# Reshaping a minibinder against a MarR-type domain

The target is a MarR-type helix-turn-helix domain from a Nocardiopsis protein. Its binding site is mostly helical and mixes aromatic, polar and charged side chains.

Target sequence: MAGRSSRYWLQHLDRLIDGGFDRMLEGRGLTRRHWQIVHSLNQEPLSVQDLETRVAPFLADDVSDLAPDIDELRERGWVVSRTDGRLALTDKGESVHDELWQEVQDHRARVTQDISAEEYQATVDVLSRMAGNEERR

Starting binder, 75 residues: MTEMERLRAEGRELAERVLNESPVKDFEGGTAWQRVADPESGVEADVDIFALSADRASVTVTTPKERVKFTIEKR

Co-folded model of the target and the binder:
């Protein structure tokens, strides 16, 4: 371990964290797109257009239409259209979101086990400073 | 000030930085996450930031005892 670079550990950790999150969603029959829709609507009701705009930057380049994903969430009873045309989570959808959010928190707790807030903050600070040095070049 | 009031202020400052620093995709898609500690009490908290727009963010501060959510708008 001492002979490995920061680049190795950054790439390796990133893959491990992504994999853990994806497996958590797959265990519930959900995709990352489903999560993004549910998490966005948890913040506020949104039109389909505003939802697509908010979600698009955080998905693969070929995603252009969330209608199938929205329809699936409607079929599950998690999302409804309000009379004003905006989408919102149902009570069931809010409950599902809170369960998923708790699983996210539990995953973070496992990843940061035995790591103090000071160690975490120092690591983030160092990484952000290195990124800043590269961005300025 | 109470510990939560200090942590909320720290969360607001982190959110403003996230909105100013050309957001990158994060673990939960647009959400930045930081682990912080209140300097007076040592209470640790997670601060989660969800960018709603270029100028607005939802901020959630979670301690062992409570979770508080608020929206900020940068000036």
């Amino acid at each position: 371990m001492a002979g490995r670079s920061s680049r190795y550990w950054l790439q390796h950790l990133d893959r491990l964290i992504d994999g853990g999150f994806d497996r958590m969603l797959e265990g519930r029959g959900l995709t990352r797109r489903h999560w993004q829709i549910v998490h966005s609507l948890n913040q506020e009701p949104l039109s389909v257009q505003d939802l697509e705009t908010r979600v698009a930057p955080f998905l693969a380049d070929d995603v252009s239409d969330l209608a199938p994903d929205i329809d699936e969430l409607r079929e599950r009873g998690w999302v409804v259209s309000r009379t004003d045309g905006r989408l919102a989570l149902t009570d069931k959808g809010e409950s599902v979101h809170d369960e998923l959010w708790q699983e996210v928190q539990d995953h973070r707790a496992r990843v940061t086990q035995d790591i103090s807030a000071e160690e975490y903050q120092a690591t983030v600070d160092v990484l952000s400073r290195m990124a800043g040095n590269e961005e300025r070049r | 000030m109470t510990e939560m009031e200090r942590l909320r202020a720290e969360g607001r400052e982190l959110a403003e930085r996230v909105l100013n620093e050309s957001p990158v995709k994060d673990f939960e898609g647009g959400t930045a996450w930081q682990r912080v500690a209140d300097p007076e009490s040592g209470v640790e908290a997670d601060v989660d930031i969800f960018a709603l727009s270029a100028d607005r963010a939802s901020v959630t501060v979670t301690t062992p005892k409570e979770r508080v959510k608020f929206t900020i708008e940068k000036r």

Nothing here is measured: every structure and every effect on binding is a model's prediction. Each variant makes replacements in the working design, the best binder so far, and is compared with it.

## Phe27 to Met, Arg35 to Tyr, Leu52 to Phe, Arg56 to Lys

What is the predicted net effect of these replacements on binding?

Result: A large loss. The variant has no reliable placement, so the cause is unclear. The starting design stays, with Arg35 hydrogen-bonded to target Thr112 and Arg56 paired with target Glu44.

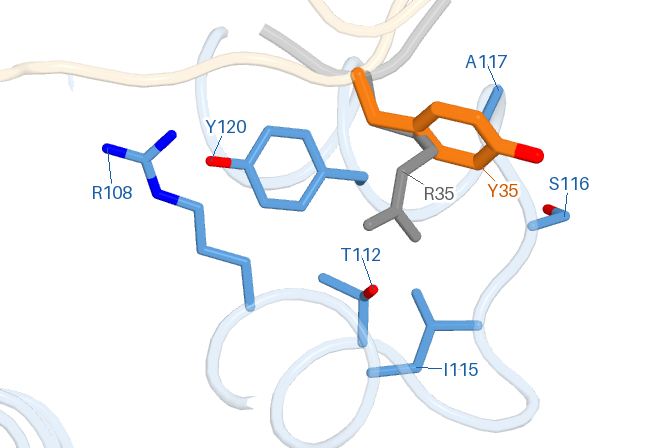
Arg35 to Tyr near target Thr112, Ala117 and Tyr120, with the old side chain gray, the new orange and target residues blue. Here and below, any dashes link polar atoms that lie close in one sampled model; the description keeps to bonds found in a majority of the models.

## Glu28 to Asp, Arg35 to Leu, Val36 to Ile, Asp46 to Asn

Is this set expected to enhance or reduce affinity?

Result: Expected to enhance it, so all four carry forward. Strand residue Leu35 gives up a hydrogen bond but lies against target Thr112, Ala117 and Tyr120, which plausibly suit a nonpolar side chain. Asn46 gains a hydrogen bond to target Gln105. These may offset Asp28 losing the salt bridge to target Arg108 and approaching like-charged target Asp18.

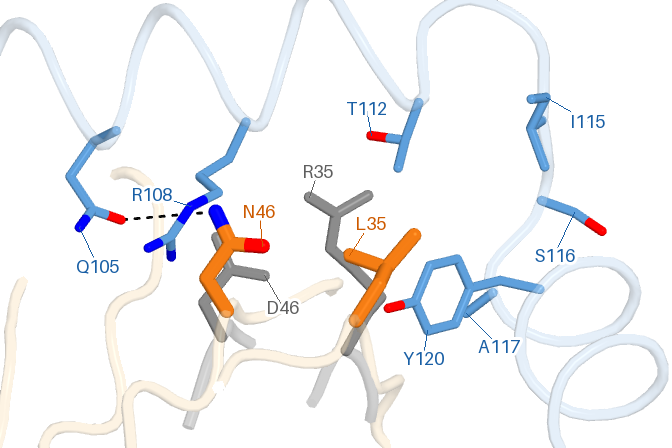
Arg35 to Leu and Asp46 to Asn near target Gln105, Thr112 and Tyr120.

## Trp33 to Asp, Asp48 to Leu, Leu52 to Trp

Is this variant worth synthesizing for tighter binding?

Result: No, it is predicted to bind far worse. Loop residue Asp33 pairs with target Arg108 but lacks the ring that covered target Thr112 and Tyr120. Leu48 forfeits its own salt bridge to Arg108. Trp52 reaches more target surface, apparently without compensating.

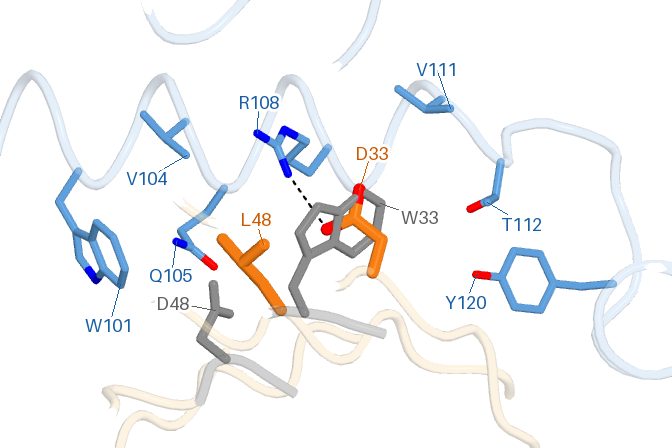
Trp33 to Asp and Asp48 to Leu around target Trp101, Arg108 and Tyr120.

## Ala51 to Arg, Leu52 to Met, Lys69 to Asn

What do these changes do to modelled binding overall?

Result: Essentially nothing, and the working design stays. Met52 preserves the loop's contacts with target Arg54, which Arg51 only grazes. Asn69 loses the hydrogen bond to target Gln43, suggesting that bond is dispensable here.

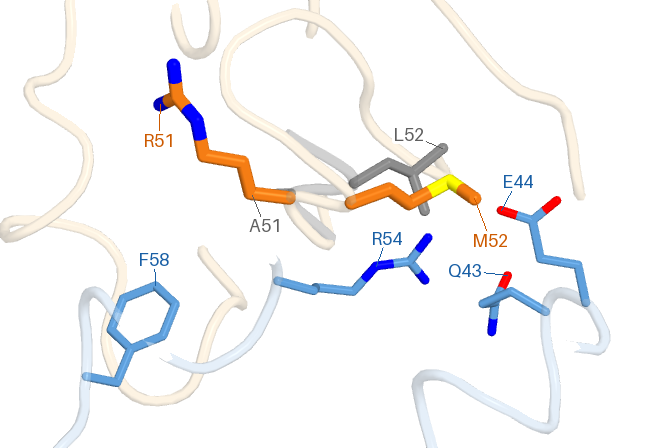
Leu52 to Met and Ala51 to Arg near target Gln43, Glu44 and Arg54.

## Phe27 to Ile, Leu35 to Asn, Leu52 to Phe, Ser58 to Pro

Should these replacements raise or lower affinity?

Result: They are expected to lower it sharply, and no dependable complex emerges. Proline may disrupt the binder strand that hydrogen-bonds to target Gln43, and Asn35 removes nonpolar packing, but neither is tested alone.

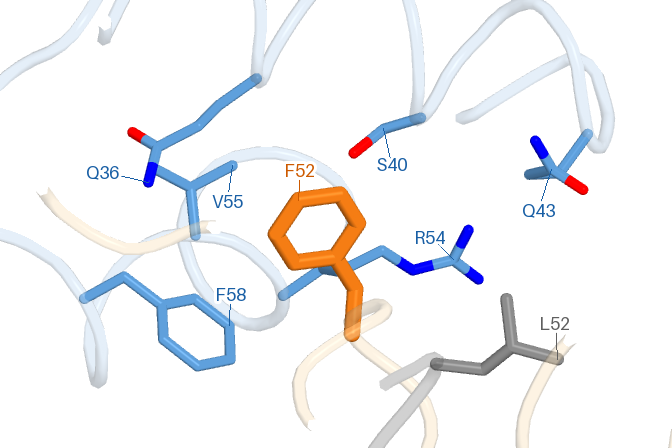
Leu52 to Phe, laid onto the earlier pose, near target Gln43 and Arg54.

## Phe27 to Leu, Asp48 to Met, Thr60 to Val

Does this variant merit making as a tighter binder?

Result: No, its predicted binding is weaker. Met48 spreads across target Trp101, Val104, Gln105 and Arg108 but cannot form a salt bridge, while Val60 loses touch with Trp101. Extra packing may be a poor trade for the charge pair.

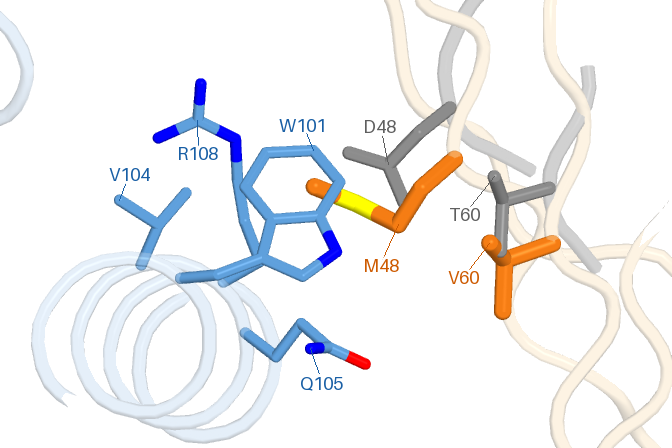
Asp48 to Met and Thr60 to Val near target Trp101 and Arg108.

## Ala37 to Pro, Leu52 to Met, Ser58 to Lys

What net change in binding is predicted here?

Result: A large loss, with no trustworthy pose. Met52 appeared in a neutral variant, so suspicion falls on proline in a binder strand, or on long, charged Lys58 beside target Gln43.

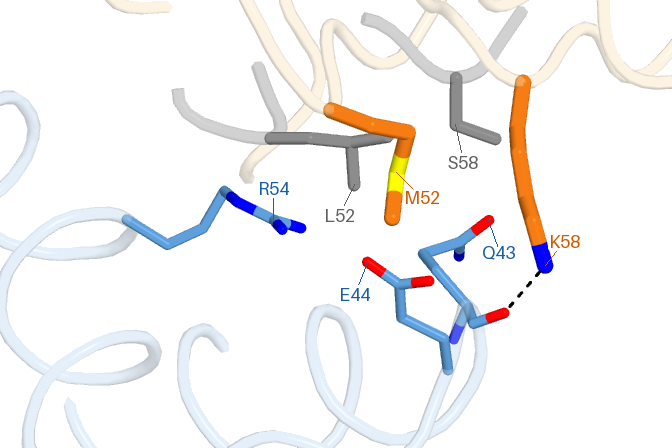
Leu52 to Met and Ser58 to Lys near target Gln43, Glu44 and Arg54.

## Val24 to Trp, Glu44 to Ser, Ser58 to His, Arg67 to Leu

Is this combination expected to strengthen or weaken binding?

Result: Expected to weaken it. Trp24 adds contact with target Pro57, and His58 still bonds to target Gln43. However, Ser44 seems too short to keep the hydrogen bond to the backbone of target Ala117, and binder Lys69 releases Gln43.

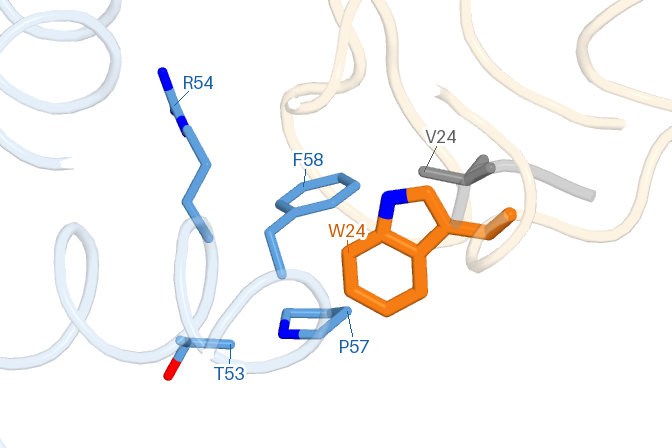
Val24 to Trp beside target Pro57 and Phe58.

## Glu10 to Leu, Gly29 to Ser, Glu44 to His

Would synthesizing this variant be worthwhile for affinity?

Result: Probably not; predicted binding is about unchanged. His44 retains the backbone hydrogen bond to target Ala117, so that role apparently needs no negative charge. Ser29 adds hydrogen bonds to target His39 and Arg108 without a net benefit.

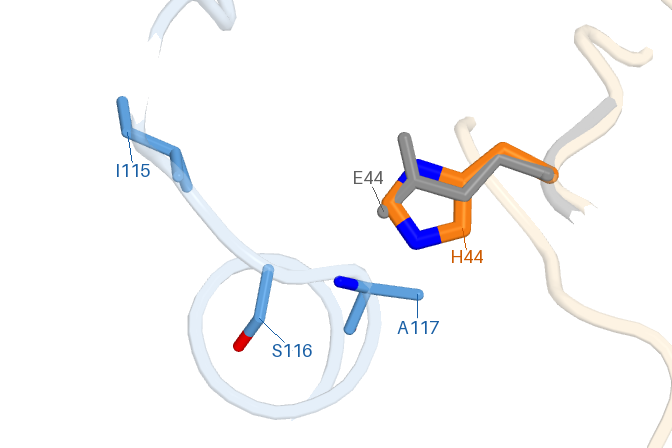
Glu44 to His beside target Ile115, Ser116 and Ala117.

## Glu44 to Tyr

What is this replacement's computed effect on binding?

Result: A large loss, with no convincing complex. Tyrosine may be unable to reproduce the hydrogen bond that glutamate and histidine make from this strand position to target Ala117.

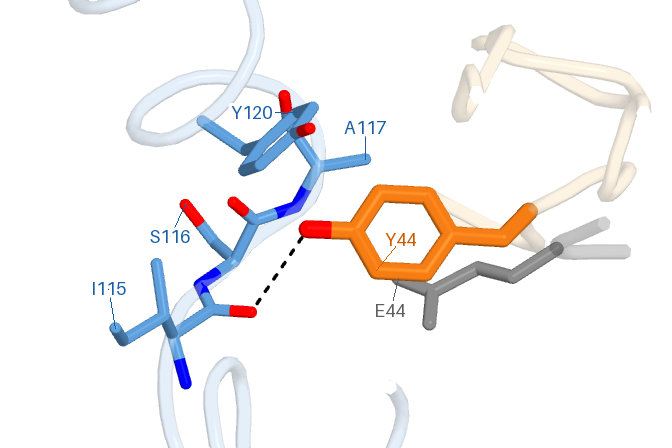
Glu44 to Tyr near target Ser116, Ala117 and Tyr120.

## Trp33 to Asp

On its own, is this expected to enhance or reduce affinity?

Result: Expected to reduce it greatly, leaving the binder's placement uncertain. Tryptophan's broad ring rests on target Arg108, Thr112 and Tyr120, which a small carboxylate cannot cover. This replacement could account for much of the earlier loss involving Asp33.

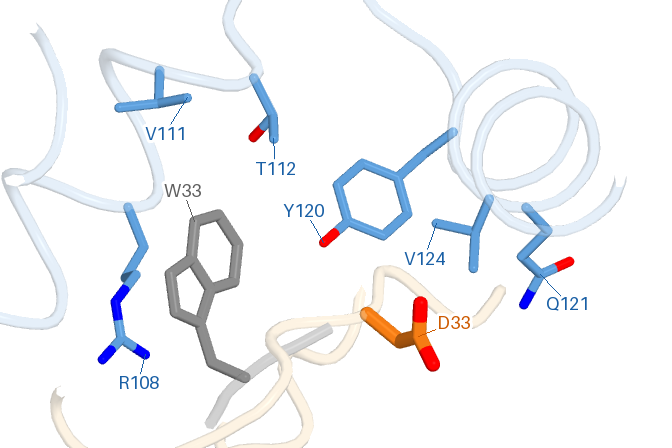
Trp33 to Asp, laid onto the earlier pose, near target Arg108, Thr112 and Tyr120.

## Lys25 to Phe, Asp28 to Gln, Glu44 to Trp

Is this one worth making for tighter binding?

Result: No, it is predicted to bind worse. Trp44 lies against target Thr112, Ser116, Ala117 and Tyr120 but lacks the hydrogen bond. Binder Trp33 meanwhile loses Thr112 and Tyr120, suggesting the two rings compete for one surface.

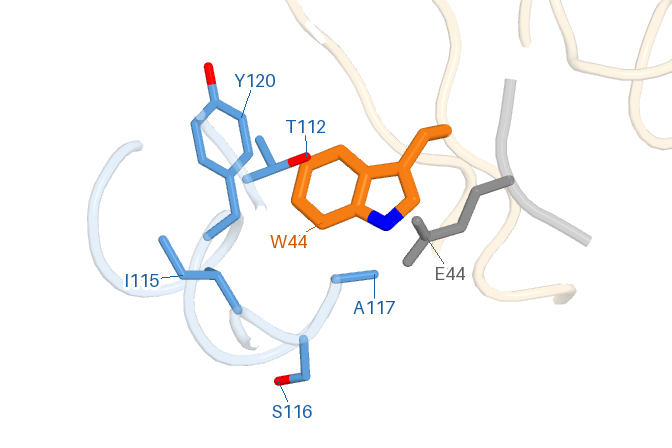
Glu44 to Trp against target Thr112, Ala117 and Tyr120.

## Val18 to Ile, Gln34 to Phe, Ser53 to Gly

What net effect on binding does the model give?

Result: A gain, and all three join the working design. Strand residue Phe34 meets target Tyr120, as glutamine did, and ring against ring may pack better. Binder Arg56 gains a salt bridge to target Glu44. Ile18 and Gly53 make little or no contact but could act indirectly.

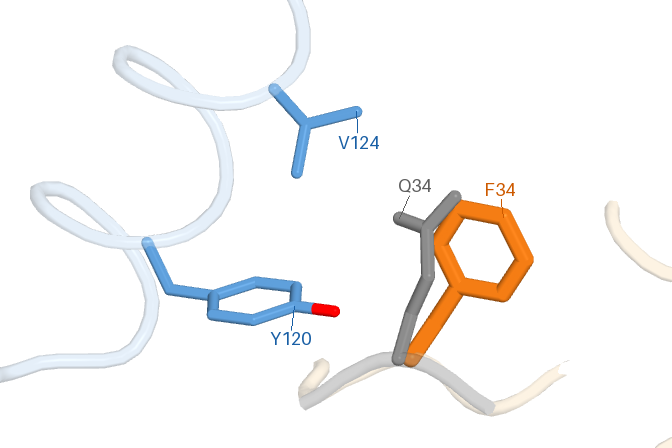
Gln34 to Phe beside target Tyr120 and Val124.

## Leu35 to Val, Ala37 to Leu, Ala51 to Met, Lys69 to Arg

Is affinity expected to rise or fall?

Result: Expected to fall. Shorter Val35 no longer reaches target Thr112, and binder Trp33 and Phe34 stop packing on target Tyr120. That probably outweighs new contacts from Leu37 to target Glu118 and Met51 to target Phe58.

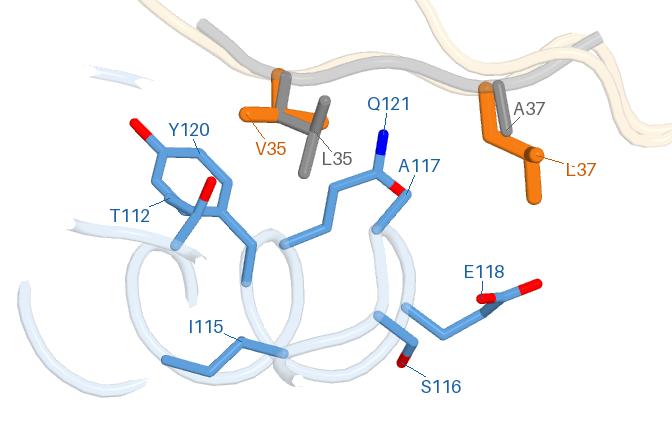
Leu35 to Val and Ala37 to Leu near target Thr112, Glu118 and Tyr120.

## Asp48 to Arg, Phe50 to Tyr, Arg67 to Ile

Should this variant be synthesized if affinity is the goal?

Result: No, predicted binding is far worse and the pose unresolved. Arg48 puts a positive charge where aspartate paired with target Arg108, making repulsion plausible. Tyr50 also adds a hydroxyl to a ring nestled against target His39, Ser40 and Gln43.

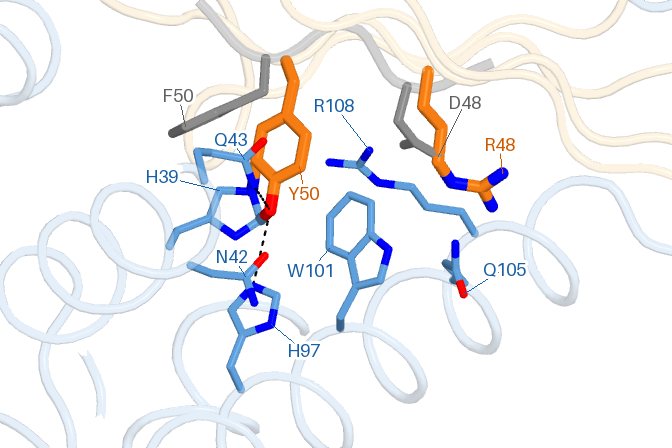
Phe50 to Tyr and Asp48 to Arg near target His39, Gln43 and Arg108.

## Val24 to Asn, Phe34 to Leu, Leu52 to Thr, Arg67 to Lys

How does predicted binding change overall?

Result: It drops steeply. Leu34 only brushes target Tyr120, Thr52 scarcely reaches target Gln43 and Arg54, and Lys67 leaves target Trp101. The smaller side chains seem to thin the packing across the site.

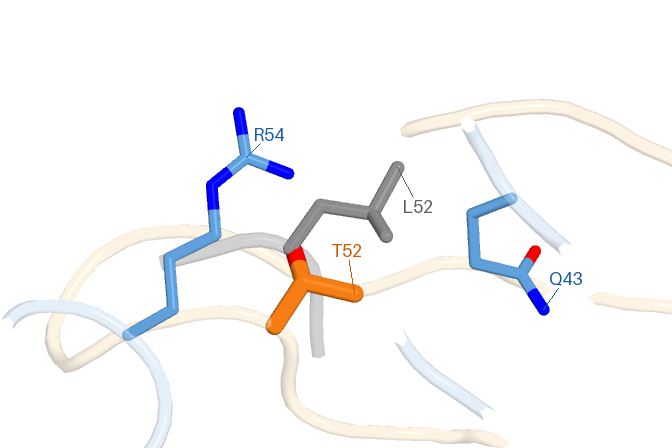
Leu52 to Thr beside target Gln43 and Arg54.

## Phe27 to Trp, Thr31 to Gly, Ala37 to Leu, Ser58 to Trp

Is this group expected to help or harm affinity?

Result: Expected to harm it. Trp58 trades serine's hydrogen bond to target Gln43 for packing, and may crowd out binder Phe50 and Leu52, which both lose that residue. Leu37 touches target Glu118, while Trp27 and Gly31 make no lasting contact.

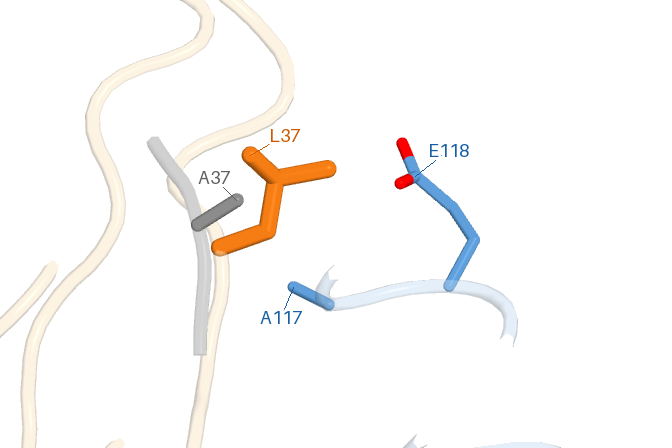
Ala37 to Leu near target Ala117 and Glu118.

## Leu19 to Phe

Is this variant worth synthesizing for a tighter complex?

Result: Yes, it is predicted to bind better and becomes the working design. Neither side chain at this helix position holds contact with the target, so the effect is presumably indirect. The nearby binder loop may settle differently: Asp28 leaves target Asp18 and pairs with target Arg32, while Val24 meets target Pro57.

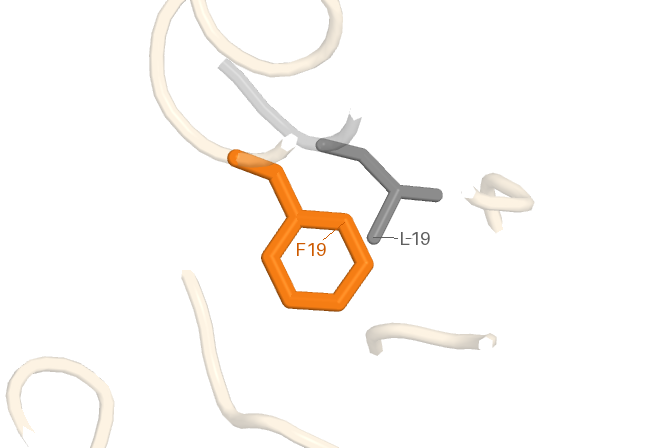
Leu19 to Phe, with no target residue close enough to draw.

## Lys25 to Met

What is the net predicted effect of this replacement?

Result: A loss. Both side chains merely skim target Phe58, so direct contacts explain little. The surrounding loop may shift, since binder Asp28 loses target Gln36 and Phe58, and binder Thr31 loses target Phe21.

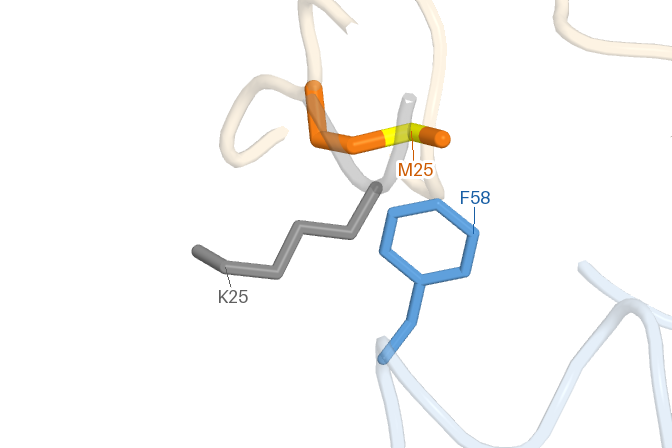
Lys25 to Met near target Phe58, with the old binder laid onto the new pose.

## The final design

The best design is the Leu19 to Phe variant, which also carries Val18 to Ile, Glu28 to Asp, Gln34 to Phe, Arg35 to Leu, Val36 to Ile, Asp46 to Asn and Ser53 to Gly. It is predicted to bind far better than the start, with a confidently modelled interface.

Final sequence: MTEMERLRAEGRELAERIFNESPVKDFDGGTAWFLIADPESGVEANVDIFALGADRASVTVTTPKERVKFTIEKR

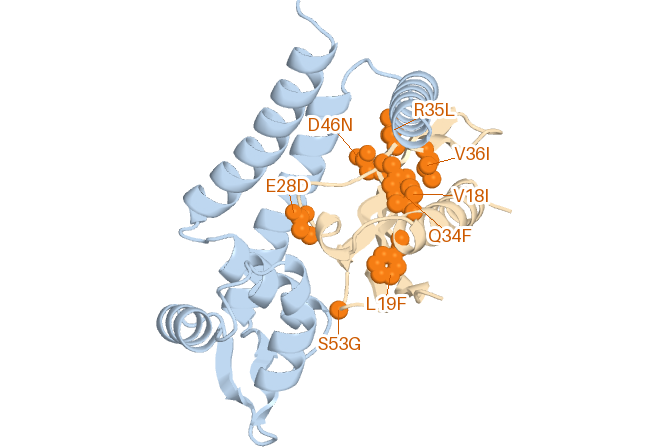
The final complex, with the target pale blue, the binder pale orange and changed side chains as orange spheres.

## What does this target want from a binder?

The predictions favor nonpolar cover around target Arg108, Thr112, Ala117 and Tyr120, supplied by the large ring of binder Trp33 and by Leu35. Binder position 44 appears to need a side chain that hydrogen-bonds to the backbone of target Ala117, such as glutamate or histidine.

They also favor aspartates at binder positions 48 and 28, facing target Arg108 and Arg32. Around target Gln43, they favor hydrophobic Phe50 and Leu52 alongside small, polar Ser58. These preferences rest on combined replacements and are less certain. Away from the interface, Phe19 and Lys25 are each preferred to the one alternative tested.

The predictions argue against aspartate at binder position 33 and tyrosine at 44 and, more tentatively, against strand prolines, losing the negative charge at 48, and exchanging hydrogen bonds for bulk.